Q: The target is a UPF0033 domain-containing protein from Thermocladium: MSQVYEIDVKGVECPQPINAVAKELSKMPIGTQFRIITDNYVCYMMLQRLLKMLGERIDSTTEHEDAEEYEIMATRLM

The starting nanobody, numbered sequentially like the target, is: EVQLVESGGGLVQAGGSLGLSCSASGLTVSNSLSGWYRQAPGKQREFVARIYLAGNTDYADTVKGRFTISRDNAKNTVYLQMNSLKPEDTAVYYCSSMSLFGDEYWGQGTLVTVSS

Folding the sequences together gives this model.
Amino acid sequence: MSQVYEIDVKGVECPQPINAVAKELSKMPIGTQFRIITDNYVCYMMLQRLLKMLGERIDSTTEHEDAEEYEIMATRLM
Amino acid sequence: EVQLVESGGGLVQAGGSLGLSCSASGLTVSNSLSGWYRQAPGKQREFVARIYLAGNTDYADTVKGRFTISRDNAKNTVYLQMNSLKPEDTAVYYCSSMSLFGDEYWGQGTLVTVSS
């Protein structure tokens, strides 16, 4: 079974997802893998910066060409 | 406009100490990922130290136990305290910072020369 924690912020205007994701991270044990899905490219870029600023590991990023959907896979390290 | 200005570089004897400062304007260091990098002549820039948003720190293996990064939020300044300096630490030291709104910003660099 996948144990990836899902954070879906599609349909949420930037920068609202930044605070939402930070709140969800505070609930996660260290070592948790998580996925963030957004439909806003600016938030997709800002979320990557947020994770770097917090010291979390970005494992992969995916841009779904036709769906305007952006995915960040990451691991809670701090 | 974001500006990072390094200061504190100079000539120091091996075994000595030197403190570097990075004064920021146009961004707030308390809300940034900040760090120090260095570049010796003919070499690639290398990571030295960083301080994360929450205040936890990370160091290159070559400087652990000798260098300390810190920040003073009231002065909007990031510091690098360098102790037990070696000739191999000779380099131009660069401050960097990144916020949510942009890529990394860099200072002009400050030269540190460690003589034997």

A: Structures and binding effects here are computed, so they are plausible estimates rather than measurements.

Q: What do S32A and L100Q do?

A: The binder's Ser32, in CDR1, grazes target Met53. Its Leu100, in CDR3, packs against target Leu50 and Met53, with a backbone hydrogen bond to Arg49. Predicted affinity falls sharply, and no reliable pose emerges. Polar glutamine may suit that greasy helical patch poorly, though either substitution could be responsible.

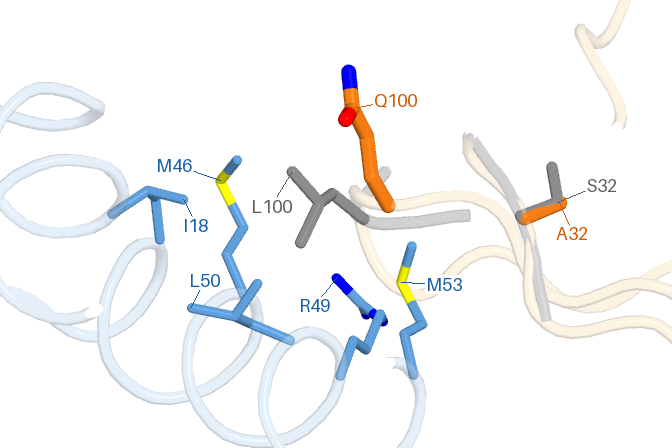
L100Q and S32A overlaid on the parent's pose near Leu50 and Met53, with old side chains gray, new ones orange and target residues blue. These views use one predicted model apiece and draw its polar contacts as dashes; only those that persist from model to model count as bonds in the text.

Q: And Y52K with S99L?

A: Tyr52, in the binder's CDR2, rests on target Met53, Gly55 and Met78, while CDR3's Ser99 brushes Arg49 and Met53. The modelled interface deteriorates badly, leaving the binder's placement uncertain. Lysine probably cannot replace a flat ring on this nonpolar surface.

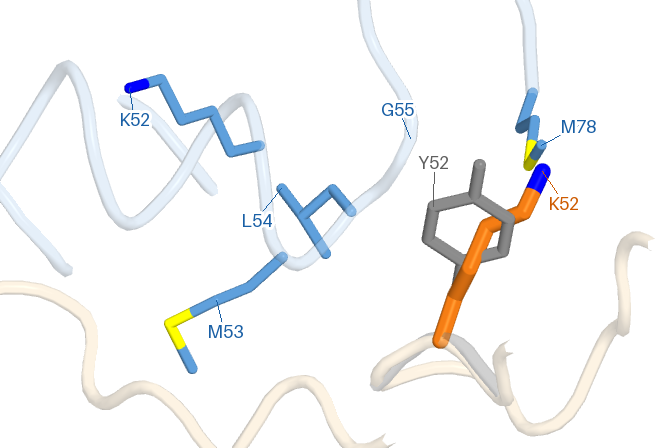
Y52K overlaid on the parent's pose, by target Met53, Gly55 and Met78.

Q: What about S32L and L33W in CDR1?

A: Ser32 skims target Met53, and Leu33 packs against it. Predicted binding is much weaker, with no dependable pose. Both replacements are larger, so crowding is plausible.

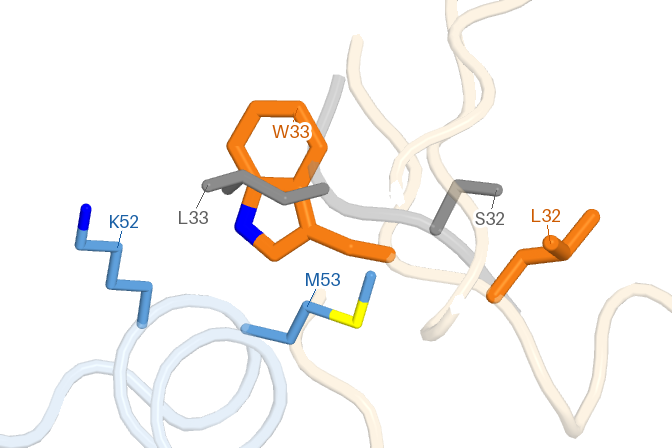
S32L and L33W beside target Lys52 and Met53.

Q: How do N56I and F101Q fare?

A: CDR2's Asn56 lies against target Met78, and CDR3's Phe101 against Met46. The pair scores far below the parent and finds no convincing pose. Losing an aromatic ring against methionine could be costly, but the two effects are not separated here.

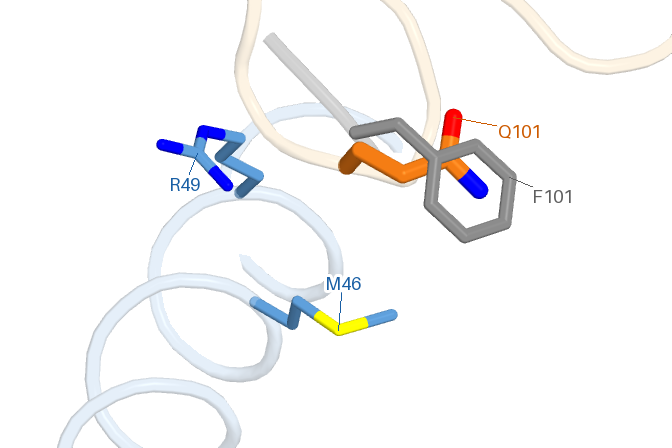
F101Q overlaid on the parent's pose, near target Met46 and Arg49.

Q: What follows from N31S and S34T?

A: In CDR1, Asn31 only grazes target Met53, and Ser34 has no steady contact. Predicted affinity is about unchanged, so the parent stays. Ser31 and Thr34 remain just as peripheral, which likely explains the tolerance.

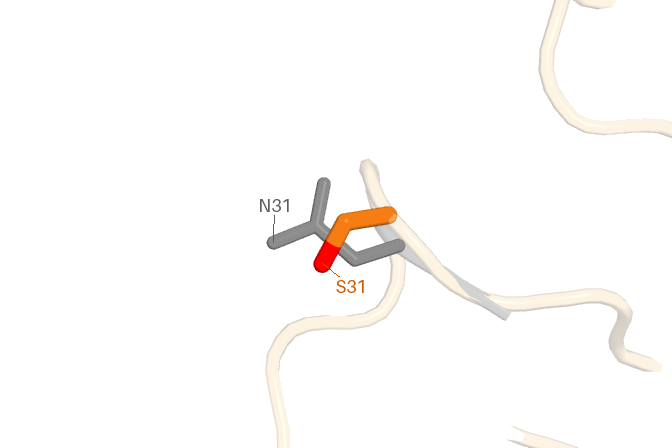
N31S, with no target residue close enough to draw.

Q: And M98D with S99G in CDR3?

A: Met98 packs on target Arg49 and Lys52, and Ser99 lightly touches Arg49 and Met53. This step is predicted to diminish binding, and the pose becomes uncertain. Aspartate complements those positive charges but may be too short to pack along the side chains. Glycine could also loosen the loop.

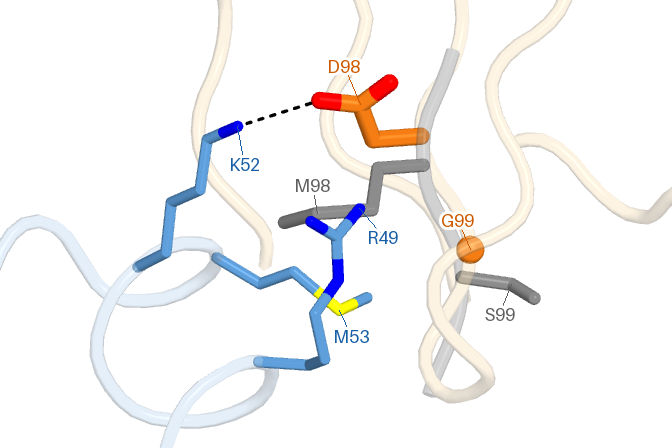
M98D and S99G near target Arg49, Lys52 and Met53.

Q: What happens with L33S and Y52R?

A: The binder's Leu33 and Tyr52 both press on target Met53, and Tyr52 also covers Gly55 and Met78. Predicted affinity falls steeply, without a credible pose. Together the substitutions probably strip too much nonpolar cover from Met53.

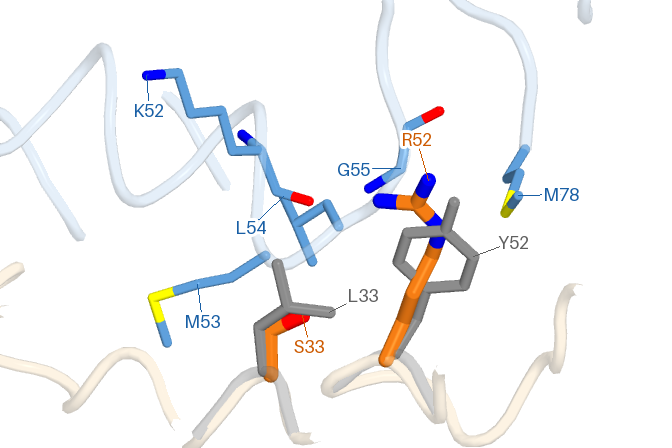
L33S and Y52R overlaid on the parent's pose, around target Met53, Gly55 and Met78.

Q: What about L53Y and L100G?

A: CDR2's Leu53 packs on target Met53 and Leu54 and makes a backbone-to-backbone hydrogen bond with Met53. Leu100 covers target Leu50 and Met53. The variant scores far below the parent, with no trustworthy placement. Glycine removes a packing side chain, and tyrosine may be too bulky.

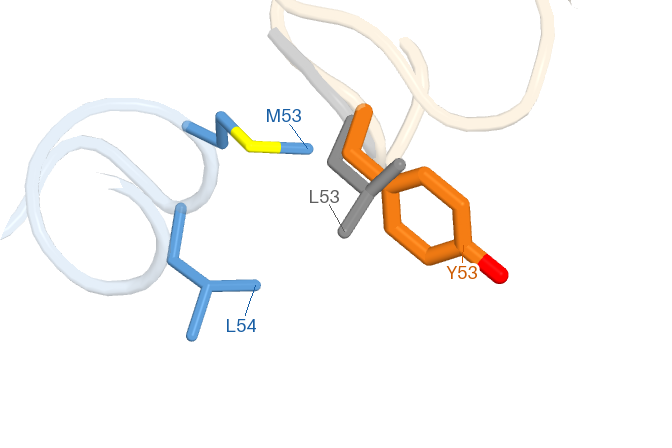
L53Y overlaid on the parent's pose, beside target Met53 and Leu54.

Q: How do N31V and N56I compare with the parent?

A: The binder's Asn31 brushes target Met53, and its Asn56 leans on Met78. Predicted binding holds roughly level, and neither substitution is kept. Val31 and Ile56 make the same contacts as before. Since N56I is tolerated here, F101Q becomes the likelier cause of their earlier joint loss.

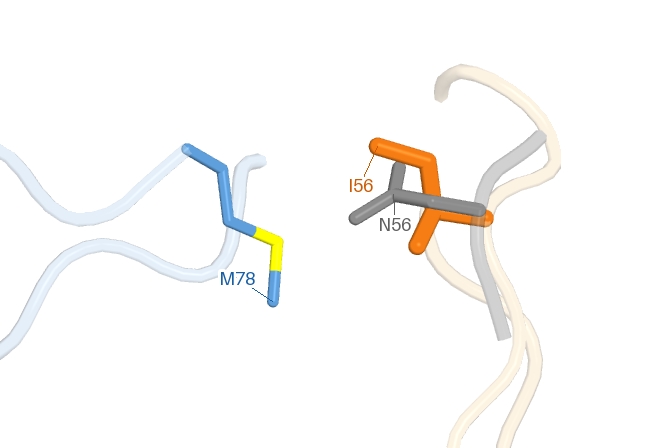
N56I next to target Met78.

Q: And L33T with L53E?

A: Both binder leucines pack on target Met53, with Leu53 also meeting Leu54. The modelled interface deteriorates severely, and no clear pose remains. Charged glutamate seems ill suited to this hydrophobic helix end, and threonine offers less packing surface.

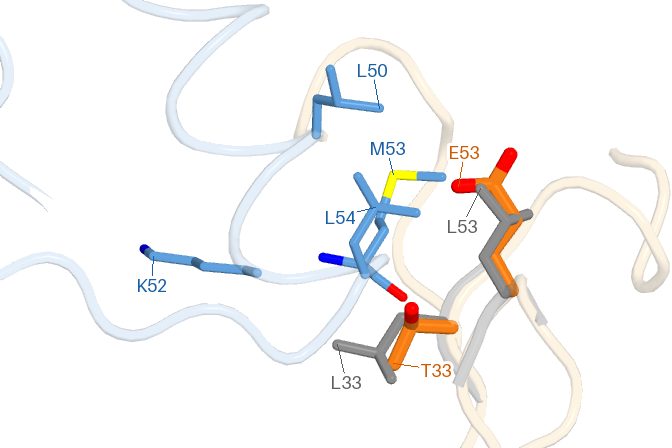
L33T and L53E overlaid on the parent's pose, near target Met53 and Leu54.

Q: What does Y52F do alone?

A: The binder's Tyr52 touches target Met53, Gly55 and Met78. The variant scores about the same as the parent, which is retained. Phe52 packs steadily only on Gly55, yet the hydroxyl appears dispensable.

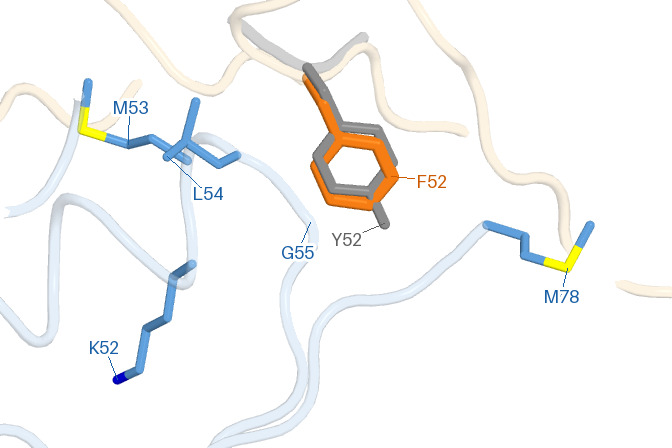
Y52F by target Met53, Gly55 and Met78.

Q: What about M98Y and F101Y?

A: The binder's Met98 lies along target Arg49 and Lys52, and its Phe101 sits on Met46. The modelled interface improves, making this the new parent. Tyr98 keeps both contacts and adds Met53, Tyr101 stays on Met46, and binder Leu100 now reaches target Ile18. Broader packing probably helps, though neither tyrosine can be credited alone.

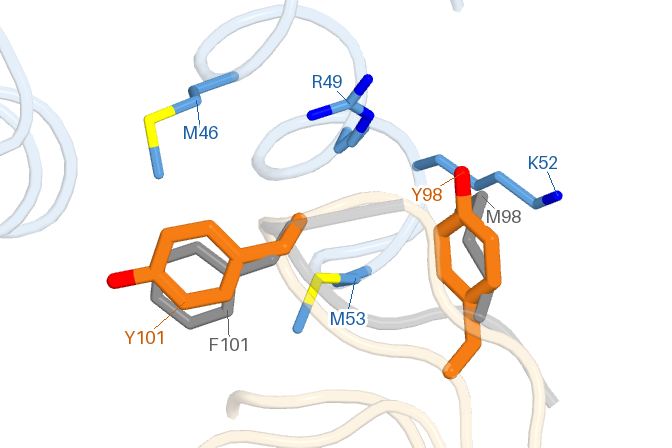
M98Y and F101Y against target Met46, Arg49, Lys52 and Met53.

Q: From that parent, what do L100E and Y101V do?

A: The binder's Leu100 nestles among target Ile18, Met46, Arg49, Leu50 and Met53, with Tyr101 on Met46. Predicted binding is far weaker, and the pose is unresolved. Burying a charge among mostly nonpolar groups is likely costly, and valine lacks the ring's reach.

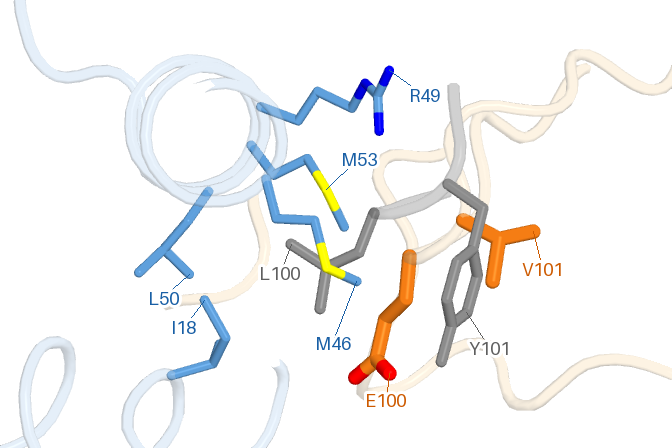
L100E and Y101V overlaid on the parent's pose, among target Ile18, Met46, Leu50 and Met53.

Q: And Y52F with A54R in CDR2?

A: Here Tyr52 packs on target Met53, Leu54 and Gly55, while Ala54 just grazes Leu54. Predicted affinity rises, and both substitutions carry forward. Phe52 contacts target Leu54, Gly55 and Met78. Arg54 hydrogen-bonds to the backbone of target Ala22, packs on Ser26 and Leu54, and forms a salt bridge with Glu56. Y52F was neutral on the earlier parent, so arginine's reach probably drives the gain, even though Arg54 approaches the like-charged target Arg76 and binder Asn56 leaves Met78.

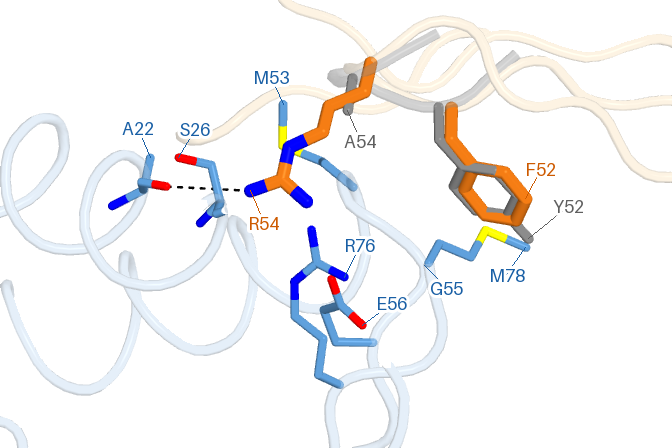
Y52F and A54R near target Ala22, Ser26, Glu56, Arg76 and Met78.

Q: How do F52W and R54L fare?

A: The binder's Phe52 rests on target Leu54, Gly55 and Met78, and its Arg54 links to Ala22 and Glu56. The pair is predicted to diminish binding greatly, with no settled pose. Leucine cannot make those polar links, and tryptophan may overfill its site.

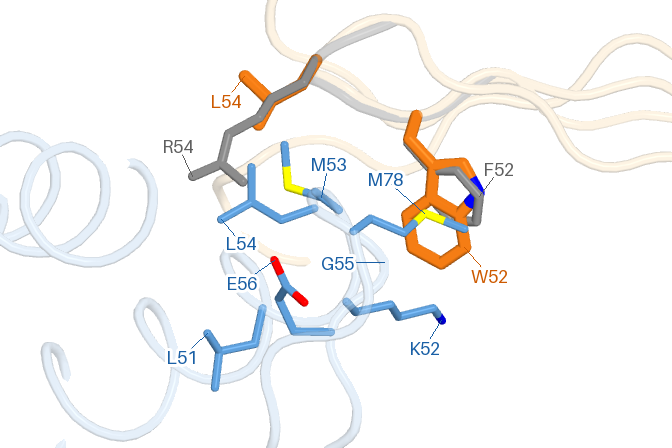
F52W and R54L overlaid on the parent's pose, by target Leu54, Gly55, Glu56 and Met78.

Q: What about S99N?

A: The binder's Ser99 makes only glancing contact with target Arg49 and Met53. The variant scores above the parent and replaces it. Asn99 touches the same residues just as lightly, so the contacts do not explain the gain.

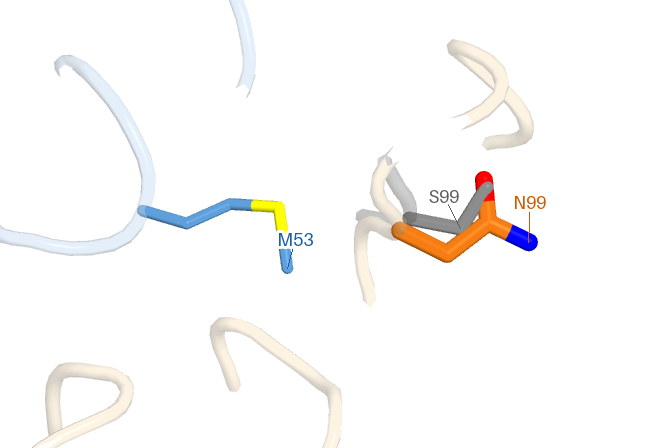
S99N near target Met53.

Q: And R54M with L100W?

A: In this parent, binder Arg54 bonds to target Ala22 and packs on Ser26 and Leu54, though without the Glu56 salt bridge. Leu100 packs on target Ile18, Leu50 and Met53. Predicted affinity falls heavily, and the binder has no reliable position. Methionine gives up the hydrogen bond, while tryptophan may not fit leucine's niche.

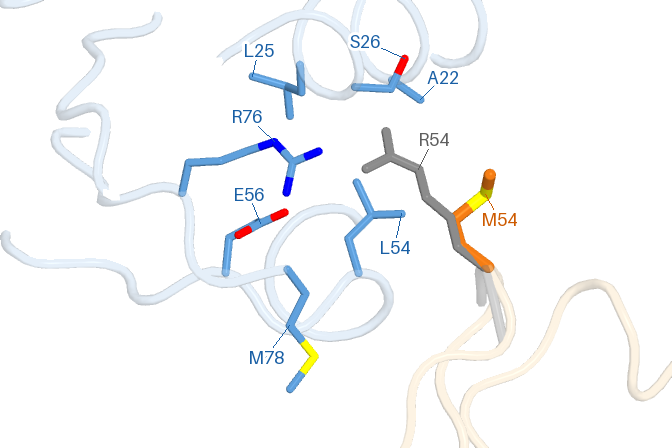
R54M overlaid on the parent's pose, near target Ala22, Ser26 and Leu54.

Q: What do Y101E and G102Q do?

A: In CDR3, Tyr101 packs on target Met46, and Gly102 skims Arg49. Predicted binding is much weaker. Glu101 merely brushes Met46 and Arg49, and Gln102 has no steady contact. Binder Leu100 gains Met46, but Phe52 loses target Met53, and Arg54 loses Ala22 and Ser26. Removing the ring or the flexible glycine may shift the whole binder.

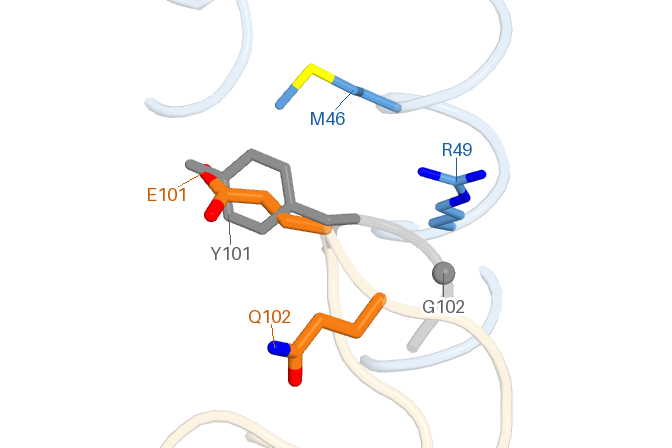
Y101E and G102Q beside target Met46 and Arg49.

Q: What about L33N and F52Y?

A: The binder's Leu33 packs on target Lys52 and Met53, and its Phe52 on Met53, Leu54, Gly55 and Met78. The modelled interface deteriorates markedly. Tyr52 keeps all those contacts, but Asn33 holds only Met53. Binder Arg54 also loses target Ser26, and Leu100 loses Ile18. Tyrosine and phenylalanine were interchangeable earlier, so L33N is the likelier cause.

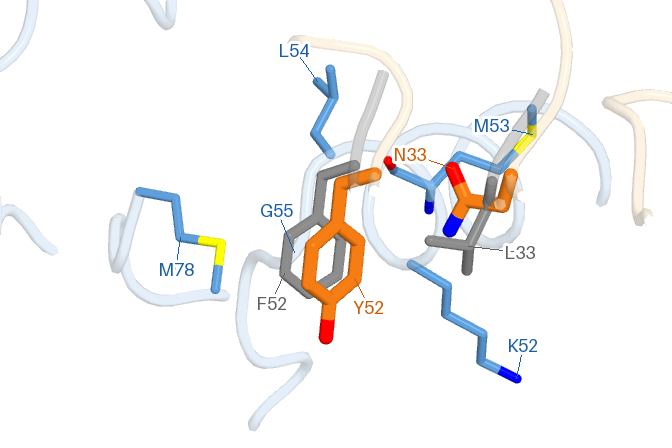
L33N and F52Y near target Lys52, Met53, Gly55 and Met78.

Q: Which design is best overall?

A: The one carrying Y52F, A54R, M98Y, S99N and F101Y. Its predicted binding is far stronger than the starting design's, although the modelled interface is only moderately confident.

Its sequence is: EVQLVESGGGLVQAGGSLGLSCSASGLTVSNSLSGWYRQAPGKQREFVARIFLRGNTDYADTVKGRFTISRDNAKNTVYLQMNSLKPEDTAVYYCSSYNLYGDEYWGQGTLVTVSS

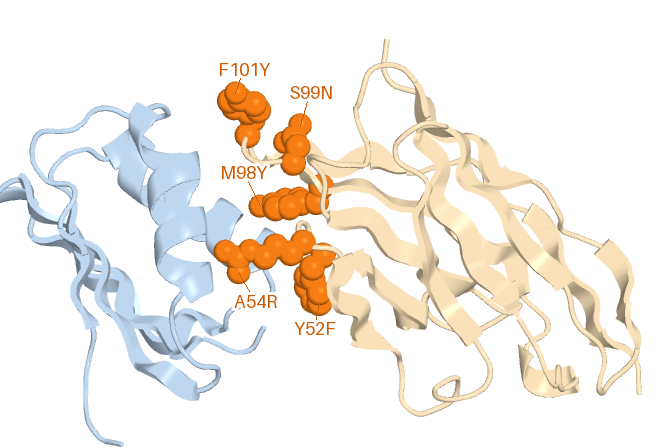
The final complex, with the target pale blue, the binder pale orange and side chains that differ from the start as orange spheres.

Q: What does this target want from a binder?

A: The predictions favor nonpolar cover around target Met53. Binder Leu33, Leu53 and Leu100 all pack there, with backbone hydrogen bonds from Leu53 to target Met53 and from Leu100 to Arg49. They also favor aromatic rings: phenylalanine or tyrosine at binder position 52, over target Gly55 and Met78, Tyr98 along Arg49 and Lys52, and Tyr101 on Met46. At the rim, they favor binder Arg54 reaching the backbone of target Ala22, and Asn99 for unclear reasons. Binder positions 31, 34 and 56 appear tolerant.

The predictions disfavor charged or polar replacements for those leucines and rings, shrinking them, or putting tryptophan at binder positions 33, 52 or 100. That evidence comes from paired substitutions, so it supports the overall pattern more firmly than any single rule.